# Fitting a nanobody around a methionine at the end of a helix

A methionine sits near the end of one helix in our target, a peptidoglycan binding-like domain-containing protein. With the phenylalanine next door, it forms a greasy patch between an acidic loop and a second helix. Our binder, a nanobody, starts out draped across this patch.

Target sequence: MDIQEDTLAPIVIDLGTARKGQLDESWLRMFGGWIKILLKSMFGDVDIPVKVRGTPSEIRSFAGALNGEKNYMQALQQYGLNDKKTYANKYTLNKSIEKFEKTTGLKWPFK

Starting nanobody: DVQLQASGGGSVQAGGSLRLSCVASQNISRFYNVGWYRQVPGSQRERVALITVARIIYAGSVEGRFTISRDNAKNSIYLQMNNLKPEDSAVYYCRAFSLGFYWGQGTQVTVSS

Predicted complex (target, then binder):
């Protein structure tokens, strides 16, 4: 198999997959990989295009969970694991994940 | 909807300096990363410099000569390019990342020997 970065199509994440009756274990496994890529992209470890589709509320809740991951990782780096600010960011992240899962019917891969 | 407007390109002799600017239509603090890419005809865009959530990353060919910065109050991203070389000639693009990639229009940089 010959993989060339210059010819890779964007990864498309359809947040409406559960709503459309198309959700299965294979899709959830791929979703976990796509989220890992997005998180790596925040830190510059990869540079792979990603396109997100969904209703406005689906997209907003997804952005909330991703922003929660960002804030938690930044708090871990700045304050360490055993700090009130890190605990607060973890709590906020968990609430954002709950909202995402309720809005989309999808399962967040990192809890 | 995010729009990015890049400027500051031009022609300069080798060893010279240029400063590129990129103004965003939205508050840039909401992006997960912002950066500059460049492209010569017939090649893919390559990353030049990136401000991430954790650190700043430079391409090896520009490290020590280029400096990326951001000014959240002005919704602006900058690329200071010093000691320019003919191989730095390219169209330069700013890019922002949040749920997708948002690209500015290109600005031409031409470095003559």

All structures here are computed, and each verdict on binding is a model's assessment of the interface, with nothing measured. Residues are numbered sequentially along each chain, without an antibody numbering scheme. Every step makes substitutions in the parent sequence, the best nanobody up to that point.

## 1. What happens with T52Y/R95K?

The binder's Thr52, in CDR2, rests on the target's Phe43, while Arg95 in CDR3 forms a salt bridge with the target's Asp47. Changing both is predicted to be very harmful. No reliable binding pose emerges. Tyrosine may be too bulky, or lysine may not reproduce arginine's geometry.

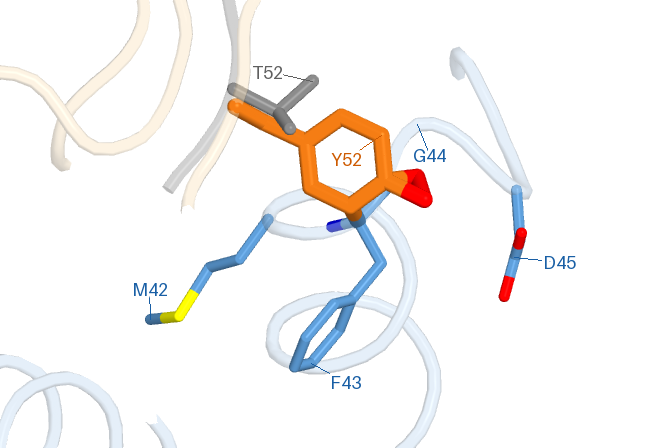
T52Y near the target's Met42, Phe43 and Gly44, with the old side chain in gray, the new one in orange and target residues in blue. Here and below, any dashes link polar atoms that lie close in one sampled model; only those that persist from model to model count as bonds in the text.

## 2. How does Y32F/A54L fare?

Tyr32 in CDR1 lies against the target's Met42, and Ala54 in CDR2 against its Phe43. The pair is predicted to be helpful and enters the parent sequence. Phe32 now also reaches the target's Leu66 and Asn67, and Leu54 adds Met73 and Gln77. Both substitutions increase hydrophobicity, which plausibly suits this patch, though their shares cannot be separated here.

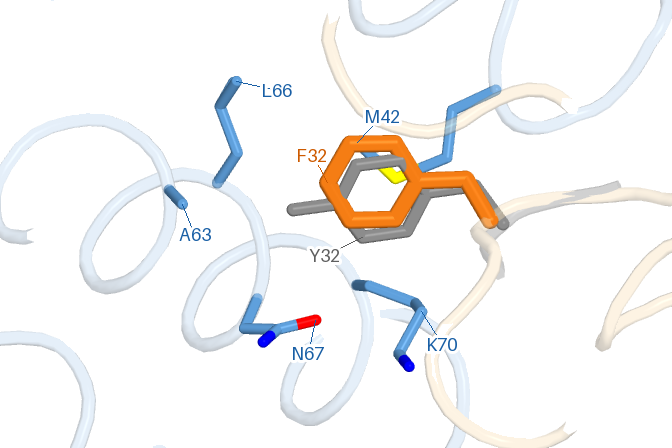
Y32F beside the target's Met42, Leu66 and Asn67.

## 3. What does F32W/L50S do?

Phe32 sits among the target's Met42, Leu66 and Asn67, whereas Leu50 in CDR2 only grazes its Gly44. The prediction is that these substitutions are very harmful. Trp32 adds contact with the target's Leu38 and hydrogen bonds to Asn67, but Ser50 makes no lasting contact, and the binder's Asn33 loses a hydrogen bond to the Met42 backbone. The larger ring may displace its neighbor, or Leu50 may support the nanobody's fold.

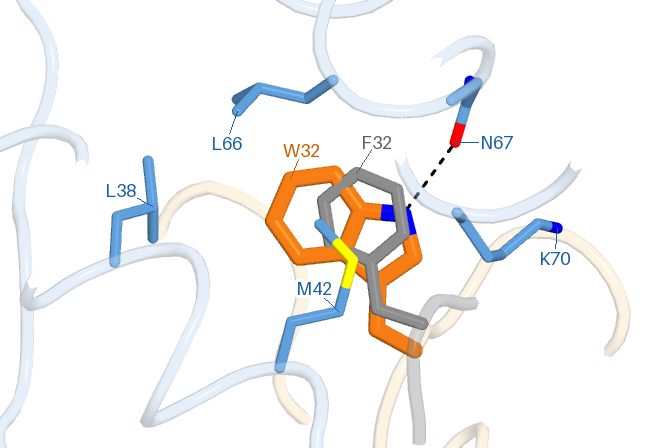
F32W among the target's Leu38, Met42, Leu66 and Asn67.

## 4. And T52K?

Here only Thr52, on the target's Phe43, changes. Lysine is predicted to do severe harm. It finds a salt bridge with the target's Asp47 and a hydrogen bond to the Ser41 backbone, but the pose shifts and the binder's Asn33 loses both its hydrogen bonds to the target backbone. The long side chain seems to win new partners at the expense of the overall fit.

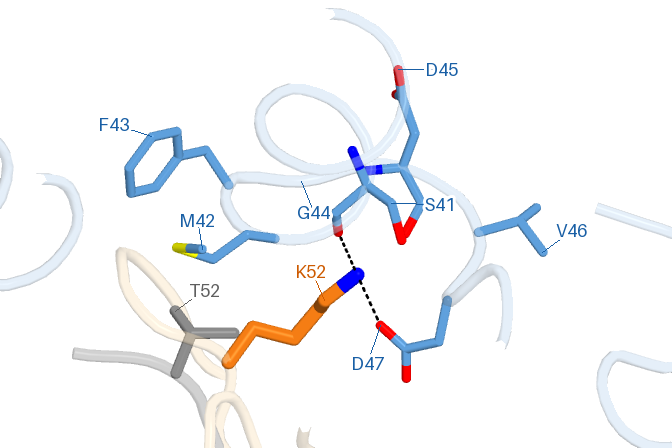
T52K with the target's Ser41, Phe43, Gly44 and Asp47.

## 5. What comes of F32L/N33S?

In CDR1, Phe32 contacts the target's Met42, Leu66 and Asn67, and Asn33 bonds to the backbone of Ser41 and Met42. Replacing both is predicted to be highly harmful, and the model cannot place the binder with confidence. Leucine may fill less space than the ring, and serine may fall short of the backbone.

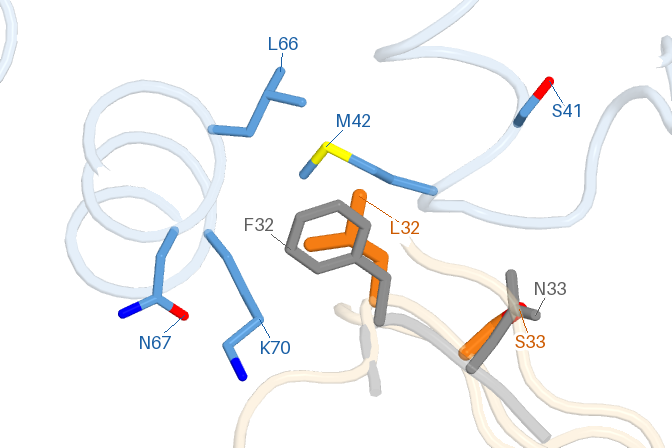
F32L/N33S near the target's Ser41, Met42 and Leu66.

## 6. What is the effect of V53S?

Val53 in CDR2 touches the target's Phe43, Lys70 and Gln74. Serine is predicted to be helpful, so it joins the parent sequence. Ser53 stays against Lys70, and its backbone hydrogen bonds to Gln74. The binder's Leu54 also gains contact with Gln74, and its Arg55 bonds to the Phe43 backbone. A smaller, polar residue probably lets the loop settle closer.

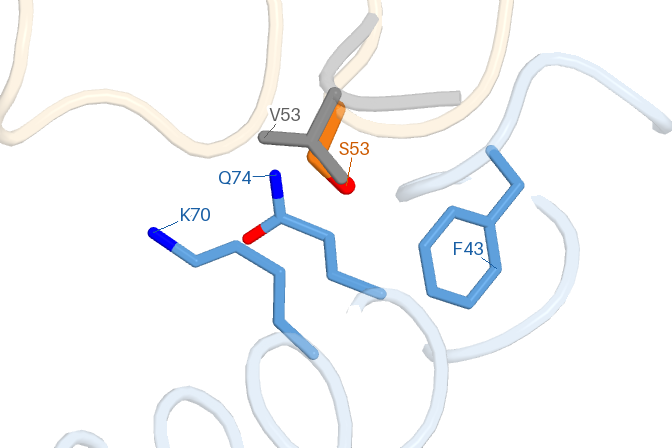
V53S beside the target's Phe43, Lys70 and Gln74.

## 7. Where does T52N/L54Q lead?

Thr52 and Leu54 share the target's Phe43, and Leu54 extends to Met73, Gln74 and Gln77. The two amides are predicted to be strongly harmful. Asn52 bonds to the target's Met42 backbone and Gln54 to its Gln74, but neither covers Phe43. New hydrogen bonds apparently fail to repay the lost packing.

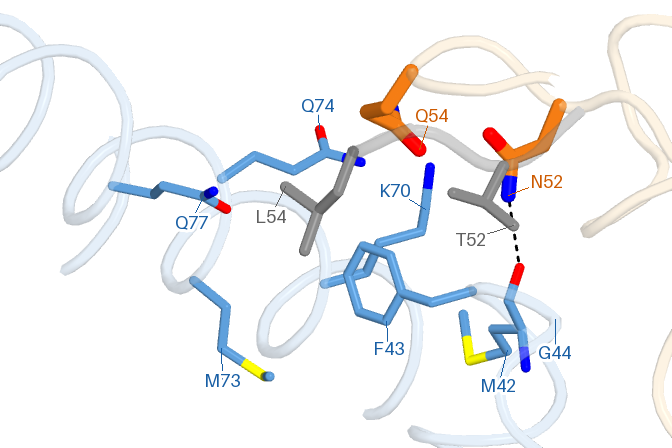
T52N/L54Q around the target's Met42, Phe43 and Gln74.

## 8. What about F97Q?

Phe97 in CDR3 covers the target's Leu38, Ser41 and Met42. This swap is predicted to be harmless, with no real gain, and the parent sequence stays. Gln97 keeps only Ser41, now with a hydrogen bond. That bond may offset the lost packing, suggesting this spot can accept polarity.

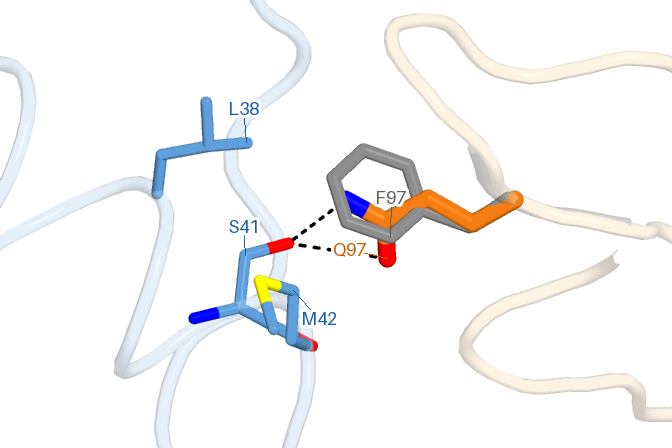
F97Q facing the target's Leu38, Ser41 and Met42.

## 9. What does L54A change?

Leu54 spans the target's Phe43, Met73, Gln74 and Gln77. Returning to alanine is predicted to be very harmful. Ala54 touches only Phe43, so leucine's reach to the second helix probably matters. This supports a role for A54L in step 2.

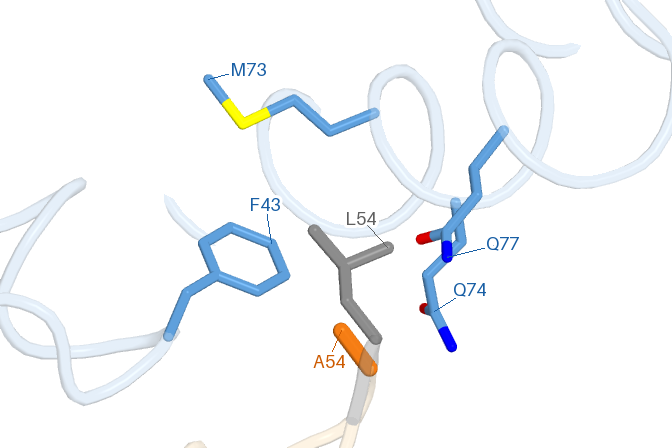
L54A with the target's Phe43, Met73, Gln74 and Gln77.

## 10. How does S29I play out?

Ser29 in CDR1 has no consistent contact with the target. Isoleucine there is predicted to be severely harmful, leaving no trustworthy pose. Contacts do not explain this, though a bulky, branched residue might alter the loop's shape.

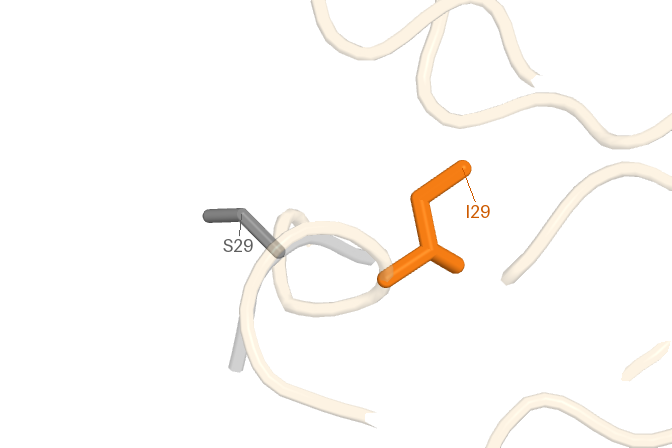
S29I laid onto the parent's pose, with no target residue near enough to draw.

## 11. What follows from V34M/L54Q?

Val34 in CDR1 makes no regular target contact, while Leu54 bridges the target's Phe43 and second helix. Great harm is predicted for this combination. Met34 stays off the target. Gln54 touches Phe43 and bonds to Gln77 but misses Met73, and the binder's Ser53 loses its contacts. Glutamine again looks a poor stand-in for leucine, although neither step tests it alone.

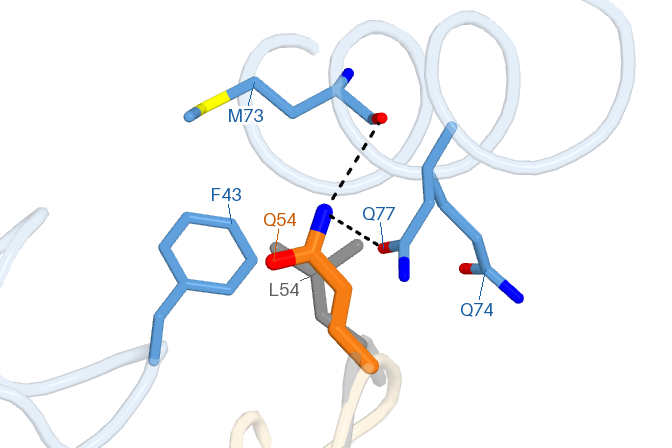
L54Q near the target's Phe43, Met73 and Gln77.

## 12. What happens with R55P/G100N?

Arg55 in CDR2 bonds to the target's Phe43 backbone and forms a salt bridge with Asp45. Gly100 in CDR3 just brushes the target's Val50. These substitutions are predicted to be harmful. Pro55 makes neither bond, Asn100 only skims the target's strand, and the backbones of the binder's Ser53 and Leu54 lose their hydrogen bonds to the target. Proline may distort CDR2, but asparagine could share the blame.

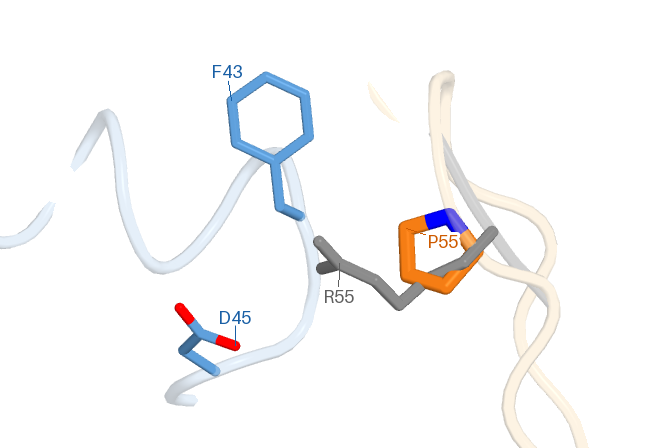
R55P beside the target's Phe43 and Asp45.

## 13. How does L54I compare?

Leu54, lying across the target's Phe43, Met73, Gln74 and Gln77, becomes its isomer. The change is predicted to be harmless but no improvement, so leucine remains. Ile54 still meets Phe43, Met73 and Gln77, suggesting that hydrophobic bulk counts for more than exact branching.

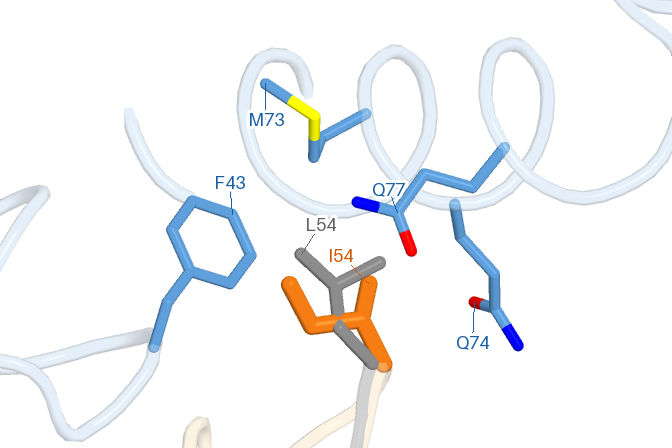
L54I against the target's Phe43, Met73 and Gln77.

## 14. What is the result of F101L?

Phe101 in CDR3 leans on Ile48 and Pro49 in the target's loop. Leucine is predicted to be harmful here. It keeps Pro49 but loses Ile48, probably because it lacks the ring's breadth.

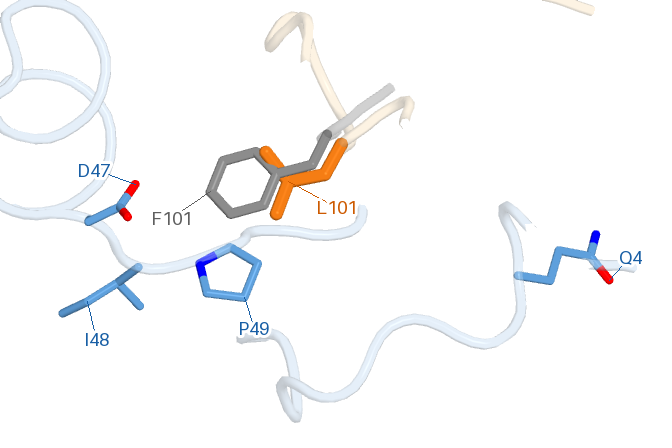
F101L near the target's Ile48 and Pro49.

## 15. What does T52V do?

Thr52 rests on the target's Phe43, and valine has nearly the same shape. The substitution is predicted to be very harmful. Val52 still touches Phe43, but the binder's Leu54 no longer does, and Ser53 loses the target's Lys70 and Gln74. Threonine's hydroxyl may help organize CDR2, even without a hydrogen bond to the target.

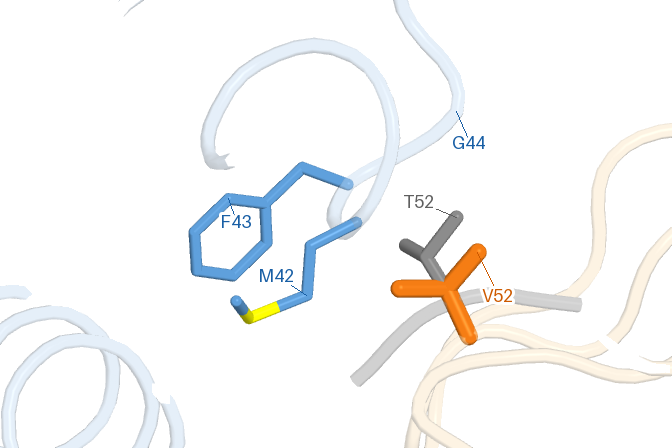
T52V beside the target's Met42, Phe43 and Gly44.

## 16. And T52V/G100D?

This step replaces both Thr52, on the target's Phe43, and Gly100, at the edge of its Val50. The predicted effect is again very harmful. Val52 keeps Phe43, Asp100 hardly meets Val50, and the binder's Ser53 loses the same contacts. Given step 15, valine is the likely cause, and aspartate offers no rescue.

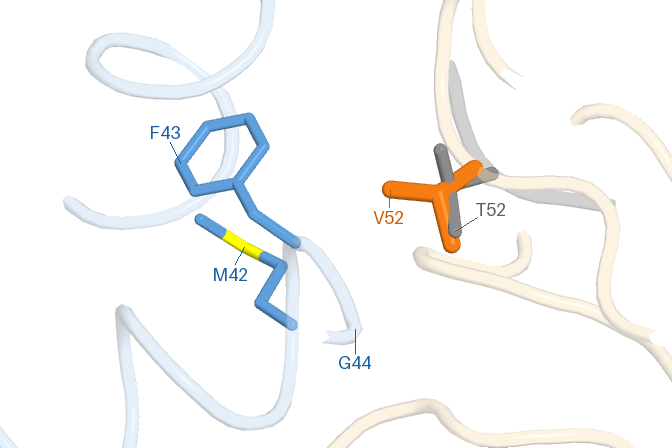
T52V, from the double substitution, near the target's Met42, Phe43 and Gly44.

## 17. How does S98Y/G100E fare?

In CDR3, Ser98 has no stable target contact and Gly100 scarcely touches the target's Val50. Together the substitutions are predicted to be helpful, and both are kept. Tyr98 packs against the target's Ala63, while Glu100 lies along Lys51 and bonds to the Val52 backbone. The binder's Arg47 gains a salt bridge with the target's Asp47, while Arg55 loses its bridge to Asp45. Longer side chains appear to widen the interface, though neither is tested alone.

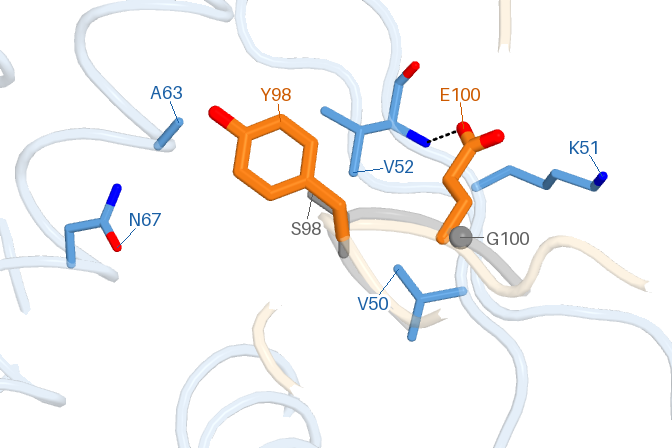
S98Y/G100E with the target's Lys51, Val52 and Ala63.

## What this target wants

The best design carries Y32F/V53S/A54L/S98Y/G100E. Its interface is modelled with confidence, and it is predicted to bind far better than the starting nanobody.

Final nanobody: DVQLQASGGGSVQAGGSLRLSCVASQNISRFFNVGWYRQVPGSQRERVALITSLRIIYAGSVEGRFTISRDNAKNSIYLQMNNLKPEDSAVYYCRAFYLEFYWGQGTQVTVSS

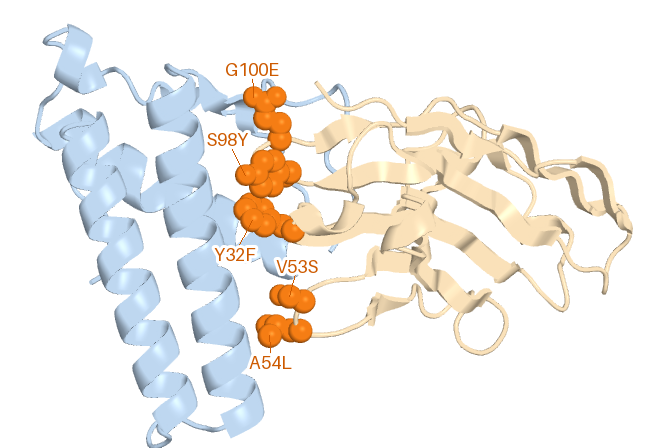
The final complex, with the target in pale blue, the binder in pale orange and side chains that differ from the start as orange spheres.

The predictions favor hydrophobic cover for the target's Met42 and Phe43, from the binder's Phe32 and a leucine or isoleucine at position 54. In CDR2 they also prefer threonine at 52 and a small, polar serine at 53. Around that center, the binder's Asn33 holds the target backbone, while Tyr37, Arg47 and Arg95 engage the target's Asp47.

In CDR3, the predictions favor a ring at 101 against the target's Ile48 and Pro49, and Tyr98 paired with Glu100 to reach the second helix and the strand. Position 97 accepts phenylalanine or glutamine.

They argue against replacing the binder's Thr52, shrinking Leu54 or Phe101, and putting isoleucine at 29. Glutamine at 54 and proline at 55 are suspect, though seen only in pairs. Above all, a new hydrogen bond or salt bridge is unlikely to help if it unsettles the fit around the target's Met42 and Phe43.